Side-chain substitutions in a nanobody against an ACT domain-containing protein

The target is an ACT domain-containing protein from Actinomycetes: MTPAFGMAVTRQEDWRMAHDGDIQGTRSGSGPTSPGEPGLRHMTSTPAARPQNLRVLEGRFVLGRVSDISAVAADTDLLALVLGPDGGAAMLRDDTAENGWAALWNGDDAHDPEATGMLSAIVAPLAAGELPVWTAASYDGDLVLVPADRLEEAVGMLRRAGHQVAM

The starting binder is a nanobody, numbered sequentially along its chain: QWQLVESGGGLVQAGGSLRLSCTASGFAVGSVGMGWYRQTAGNEREWVAWINASGGTSYADSVKGRFTISRDNAKNTVYLQMNSLKPEDTAVYYCAADRYDYRSHTFLIYWGQGTPVTVSS

Folding the sequences together gives this model.
């Protein structure tokens, strides 16, 4: 069972917003695990409270505002499209990008849609390491993007936090 | 400047075939996603087919199995082969290209001027 990524979009039906937008979407839909043990250290290398299986998606991605949603929605390189009140933003695969993003996906494993803390368990170790992130949550899983030139650093942080990361 | 010029439209009987061409200037067709749209009077443009930079293709349900998008990098041209044409395929066909502008972080769409296709019954 492979969950879908991002917000799903359909062609031609709902692309009325041709205006510019700047959307920094983060949606938390993760659930809790058992409370951590008392006295656990929270400095560097603290294990994640909710260890997950993460996969690095193939390719590099670019992020940007969308001038024409219907054209972007047709592109098979589309990873995610976020429609906000003032327009759309997208992540598209572009393997020629020099300063692009790498994408991590936690959606290969089913989890309770009401689970809390799933996304935060991924982004918190990255924030502690001062990596910029962009996220898009979906029904079946979450995308977490990190700068492609810092992917190896990000994977190390996630593994030290207790996650399994497939390259 | 990026320019797109469509050609190959015309009048054809139902069941017939046409091949549309979109010749690009100012960029290489293999470096970006490109596609075809069509429009009838009073309606929004309808997506028809797309080819991404890596060569992956997608099609609208109404044309799957009848239309094929392809490109020729040496001629800097994207094609739409349209077979088994129906009167409902009558429209002005537009070529589009998706440019990512690294300076503004924006996906910009460039359009050709269109080539009309009429399918008579």
């Amino acid at each position: 069972m492979t969950p879908a990524f991002g917000m799903a979009v359909t062609r031609q039906e709902d692309w009325r917003m041709a205006h510019d937008g700047d959307i920094q979407g983060t949606r938390s839909g993760s659930g809790p695990t058992s409370p951590g043990e008392p006295g656990l250290r929270h400095m560097t290398s603290t294990p994640a409270a909710r260890p997950q299986n993460l996969r690095v998606l193939e390719g590099r991605f670019v992020l940007g505002r969308v001038s024409d949603i219907s054209a972007v929605a047709a592109d098979t390189d589309l990873l995610a499209l976020v429609l906000g009140p003032d327009g759309g933003a997208a992540m598209l695969r572009d393997d020629t990008a020099e300063n692009g993003w790498a994408a991590l996906w936690n959606g290969d494993d089913a989890h309770d849609p009401e689970a809390t803390g799933m996304l935060s368990a991924i982004v918190a170790p990255l924030a502690a390491g001062e990596l910029p992130v962009w996220t898009a949550a979906s029904y079946d899983g979450d995308l977490v993007l990190v700068p492609a030139d810092r992917l190896e650093e990000a994977v190390g942080m996630l593994r030290r936090a207790g996650h399994q990361v497939a390259m | 400047q990026w320019q797109l010029v469509e050609s190959g439209g015309g009048l054809v009987q139902a069941g017939g075939s046409l091949r549309l061409s979109c010749t690009a200037s100012g960029f290489a067709v293999g470096s970006v996603g490109m596609g075809w749209y069509r429009q009838t009077a009073g309606n929004e443009r309808e997506w028809v087919a797309w080819i991404n930079a890596s060569g992956g293709t997608s099609y609208a349900d109404s044309v799957k199995g009848r239309f094929t998008i392809s490109r020729d990098n040496a001629k800097n041209t994207v094609y739409l082969q349209m077979n088994s044409l129906k009167p409902e395929d009558t429209a002005v066909y537009y070529c589009a290209a998706d440019r990512y502008d690294y300076r503004s972080h924006t996906f910009l769409i460039y359009w050709g001027q269109g080539t009309p296709v009429t399918v008579s019954s």

The site on the target spans strand residues V62 to V66, A90 and L92, helical residues S70, A71, V72 and A74, and loops bearing S67, T76 and the acidic D68, D75, D77 and D94. The nanobody meets it with CDR2, CDR3 and some framework residues. All structures and binding changes here are computed by a model, not measured. Each mutant is compared with its parent, the best design so far.

What does W50A do in CDR2? It is predicted to diminish binding sharply. The tryptophan lies against target A74 and D75, whereas the alanine mutant cannot be placed reliably. Losing the broad ring probably removes important packing.

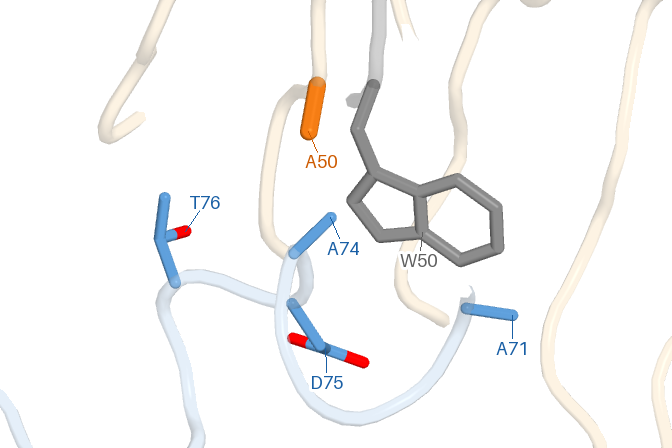
W50A near target A71, A74, D75 and T76, with the old side chain gray, the new one orange and target residues blue. In every panel, a dashed line is a polar contact in that particular model; the text counts only contacts that most of the models share.

How does Y100T fare in CDR3? It is predicted to be strongly deleterious. The tyrosine rests on target V62 and L63 and hydrogen-bonds to the L63 backbone. The mutant's pose is uncertain, but threonine is plausibly too short to do the same.

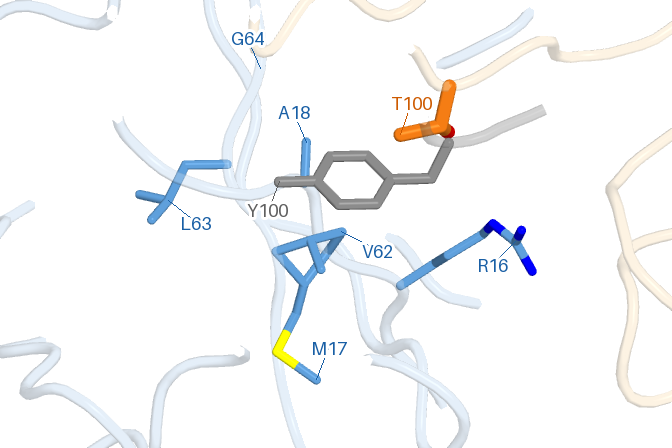
Y100T with target V62, L63 and G64.

What about Y102H, further along CDR3? The prediction is neutral. Tyrosine's hydrogen bond to target D94 disappears and histidine finds no lasting partner, which suggests that this bond contributes little.

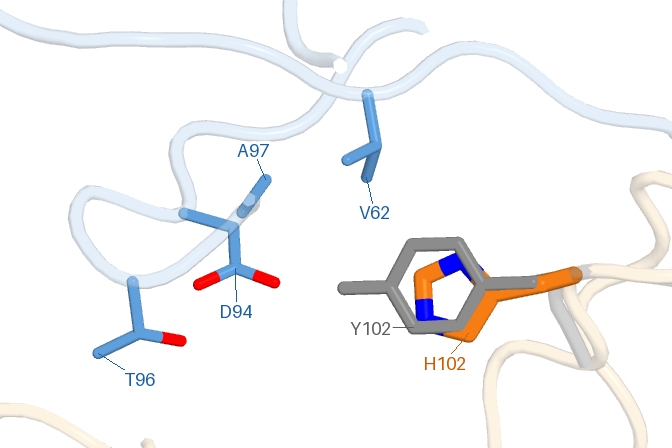
Y102H with target V62, D94, T96 and A97.

What happens with F107V in the same loop? Predicted binding diminishes. The phenylalanine sits against target V62, L63, G64, A90 and L92, while its backbone hydrogen-bonds to R65 and S67. Valine yields no dependable structure and may be too small to cover this nonpolar patch.

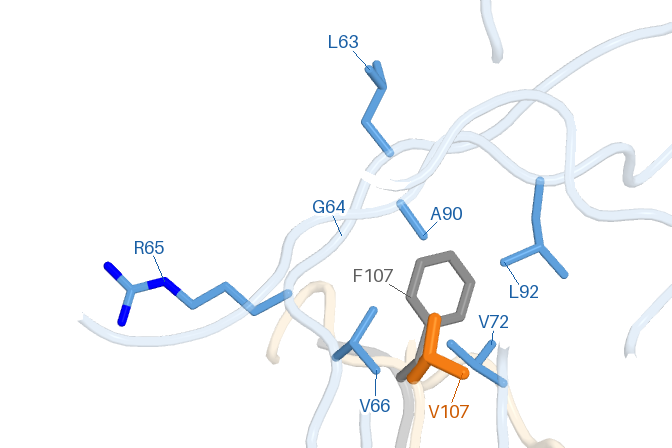
F107V with target L63, G64, A90 and L92.

How does D98L, early in CDR3, compare? It is predicted to boost binding greatly. The aspartate sits near target D75, another negative charge, while leucine packs against target V72. Relief of repulsion and new hydrophobic contact probably both help. Elsewhere, binder Y37 gains a hydrogen bond to target S70, binder W50 reaches target A71, and binder F107 loses contact with target L63. This mutant becomes the parent.

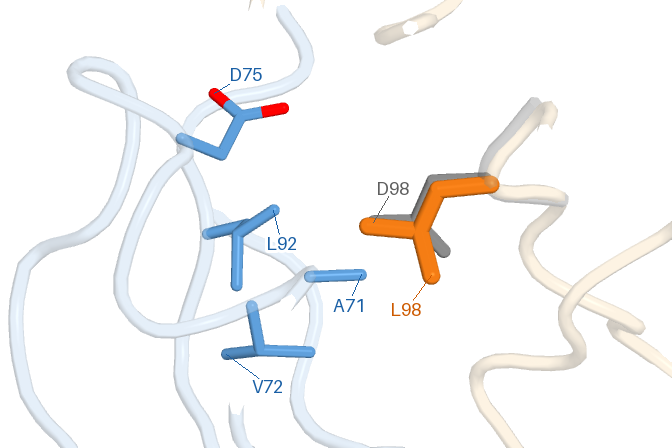
D98L with target A71, V72, D75 and L92.

What does F107M do to this parent? It is predicted to be deleterious. Methionine keeps the backbone hydrogen bonds and the packing with target V62, A90 and L92, trading G64 for V66 and V72. These contacts do not explain the loss, though a rigid, flat ring may fit better than a flexible chain.

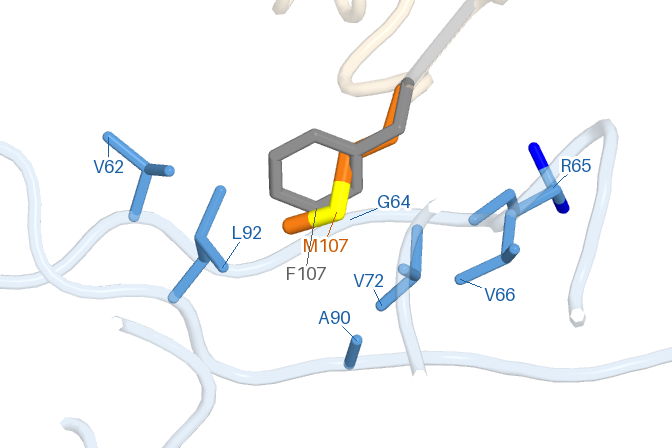
F107M with target V62, V66, V72, A90 and L92.

What follows from A53H in CDR2? Predicted binding stays about level. Alanine only grazes target D77, whereas histidine hydrogen-bonds to it, as binder N52 now does too. The new bonds may merely repay the cost of displacing water, and the substitution is not kept.

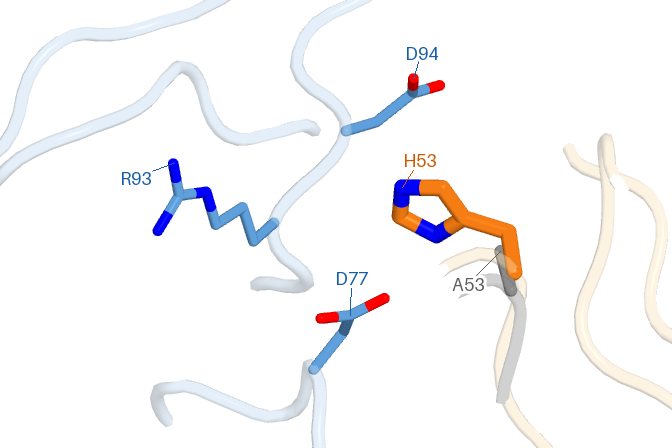
A53H with target D77, R93 and D94.

How does F107S turn out? It is predicted to diminish binding severely, and the model cannot settle on a pose. A small polar side chain is presumably a poor replacement for the ring that covers target V62, G64, A90 and L92.

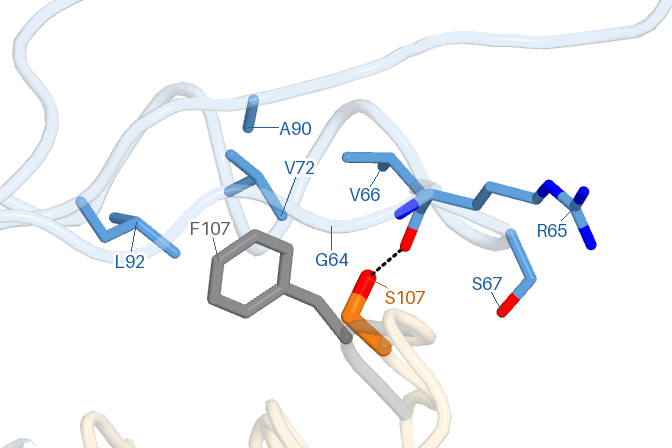
F107S with target G64, V66, A90 and L92.

What is the effect of T106E in CDR3? It is predicted to be neutral. Threonine leans on target R65, which glutamate hardly reaches. Despite their opposite charges, no salt bridge appears.

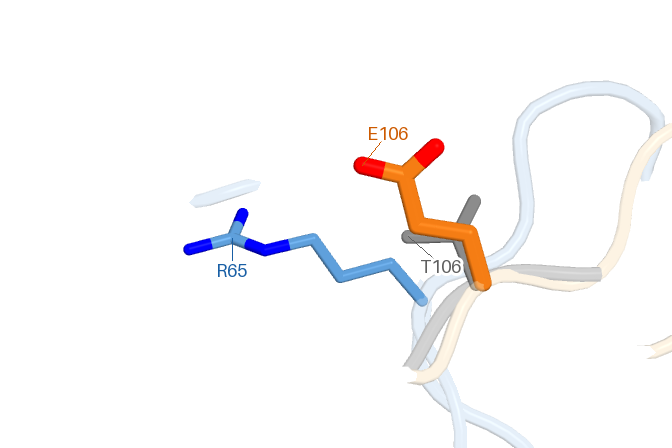
T106E with target R65.

What does Y100V bring? The predicted effect is deleterious. Valine only brushes target V62 and D94, giving up tyrosine's packing and its hydrogen bond to the target L63 backbone. Contacts gained elsewhere, including binder Y102 with target V62 and binder F107 with target L63, apparently do not compensate.

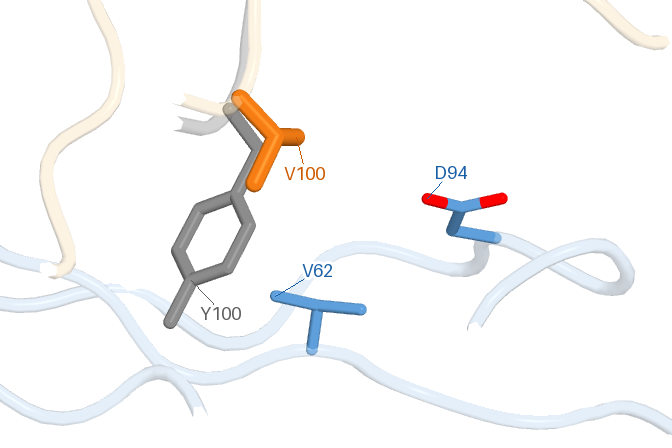
Y100V with target V62 and D94, the old binder overlaid on the new pose.

How does N52R fare in CDR2? It is predicted to be strongly deleterious. Asparagine hydrogen-bonds to target T76 and lies against D77. Arginine touches both and forms a salt bridge with D77, but loses the T76 bond. Binder L98 gains contact with target D75, while the binder's Y37 bond to target S70 and W50 contact with target A71 vanish. The bulky side chain may unsettle the surrounding interface.

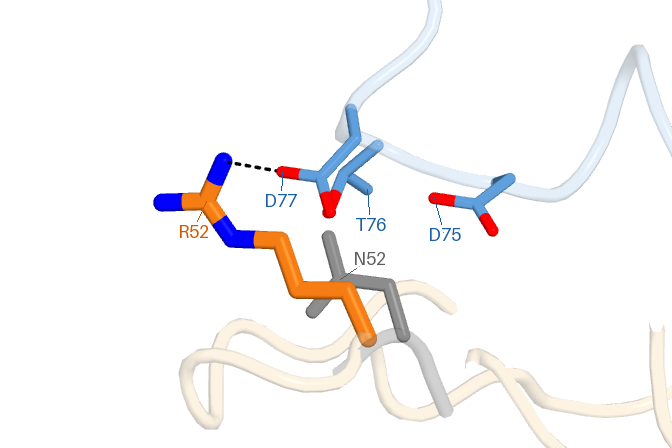
N52R with target D75, T76 and D77.

What about L108Q in CDR3? Binding is predicted to be essentially unchanged. Leucine skims target S67 and glutamine makes no persistent contact, so there seems to be little at stake here.

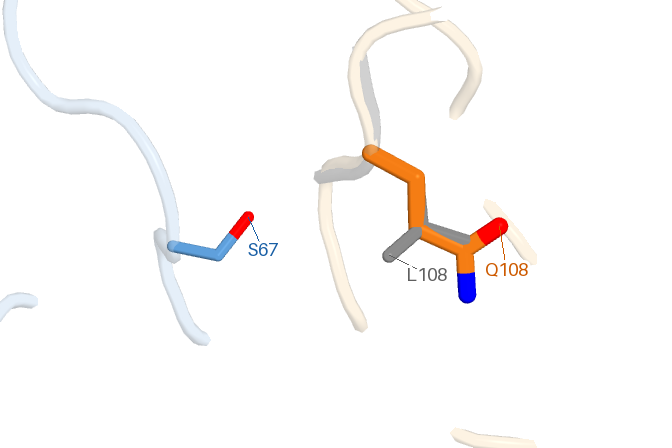
L108Q with target S67, the old binder overlaid on the new pose.

What happens with W50Y? It is predicted to be neutral. Like tryptophan in the parent, tyrosine packs against target A74 and D75 and hydrogen-bonds to D75, although it misses A71. Set beside W50A, this suggests that either aromatic ring can do the job. The parent keeps W50.

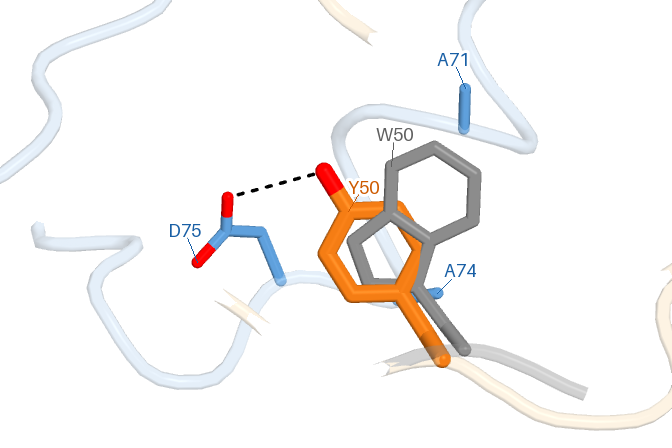
W50Y with target A71, A74 and D75.

How does Y100I compare with the parent? It is predicted to diminish binding. Isoleucine retains contact with target V62 but neither packs against L63 nor bonds to its backbone. Hydrophobic character alone seems unable to replace tyrosine's reach and hydroxyl group.

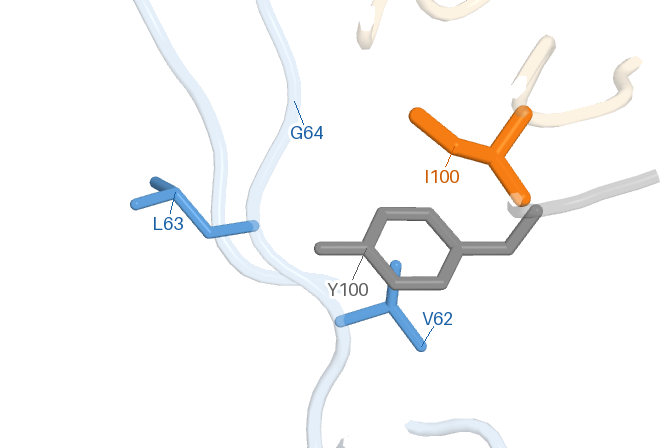
Y100I with target V62, L63 and G64.

What does Y102H do now that D98L is present? Again the prediction is neutral. In this parent the tyrosine makes only glancing contact with target D94 and A97, so histidine's lack of a steady partner appears to cost little.

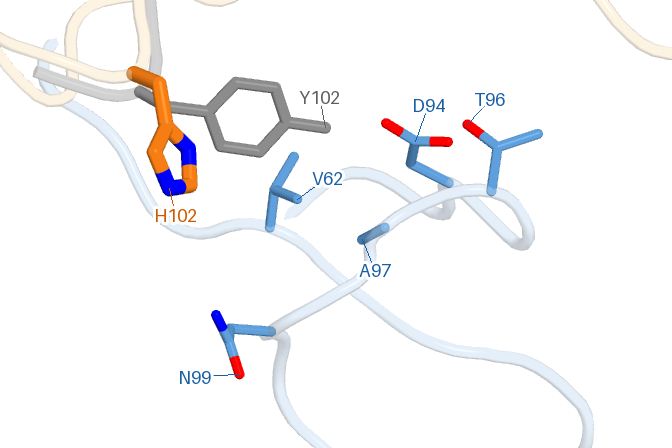
Y102H with target V62, D94, A97 and N99.

What comes of L108K? Predicted binding hardly moves. Lysine, like leucine, just grazes target S67, consistent with a side chain at the margin of the interface.

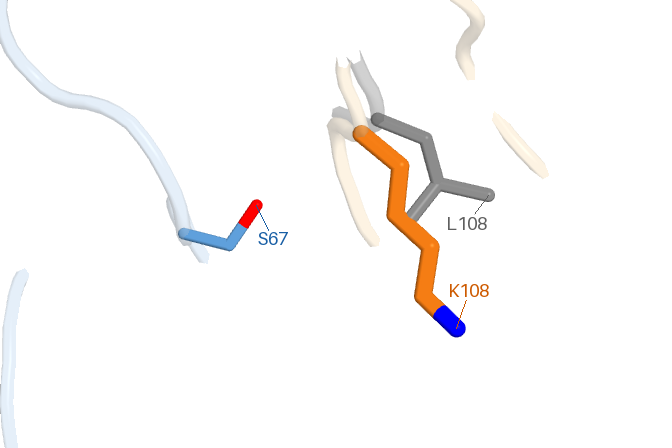
L108K with target S67.

How does N52S turn out? It is predicted to be strongly beneficial. Serine keeps asparagine's hydrogen bond to target T76 and its packing with D77, while binder S54 gains both side-chain and backbone hydrogen bonds to target D77. The smaller residue may let CDR2 settle closer. Since the S54 side-chain bond also appears in neutral and deleterious mutants, the backbone bond is the likelier contributor. This mutant becomes the parent.

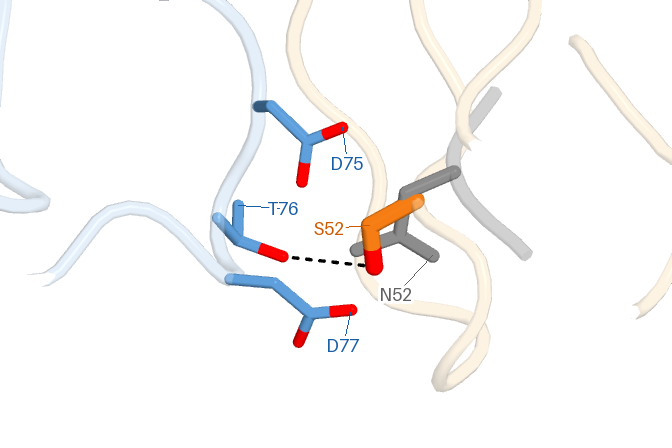
N52S with target D75, T76 and D77.

What is the effect of Y102W? It is predicted to be neutral, and the parent stands. Tyrosine scarcely meets target D94 and A97, and the larger ring establishes no stable contact.

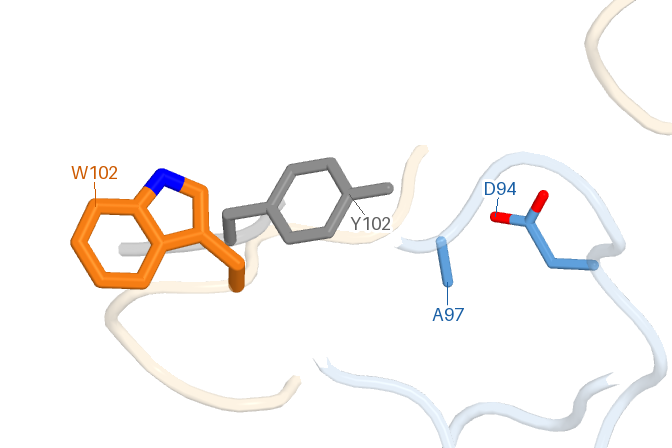
Y102W with target D94 and A97.

The best design overall carries D98L and N52S and is predicted to bind far better than the start: QWQLVESGGGLVQAGGSLRLSCTASGFAVGSVGMGWYRQTAGNEREWVAWISASGGTSYADSVKGRFTISRDNAKNTVYLQMNSLKPEDTAVYYCAALRYDYRSHTFLIYWGQGTPVTVSS

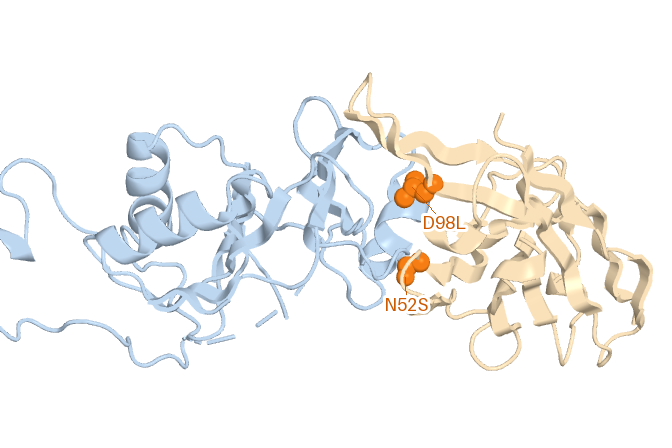
The final complex, with the target pale blue, the binder pale orange and the D98L and N52S side chains as orange spheres.

Against this target, the predictions favor a CDR3 that covers the nonpolar strand surface with aromatic rings. Binder F107 packs there while its backbone bonds to target R65 and S67, and binder Y100 reaches the backbone of target L63. Every nonaromatic replacement tried at either position diminishes predicted binding. At binder position 98, leucine against target V72 is preferred to a negative charge beside target D75.

In CDR2, the predictions favor tryptophan or tyrosine at position 50 and a small polar serine at 52, with binder S54 bonding to target D77. Alanine at 50 and arginine at 52 are best avoided, even though arginine offers a salt bridge. Framework Y37 and W47 also meet the target's helix but are not varied. Binder positions 53, 102, 106 and 108 tolerate the substitutions tried, with no predicted gain.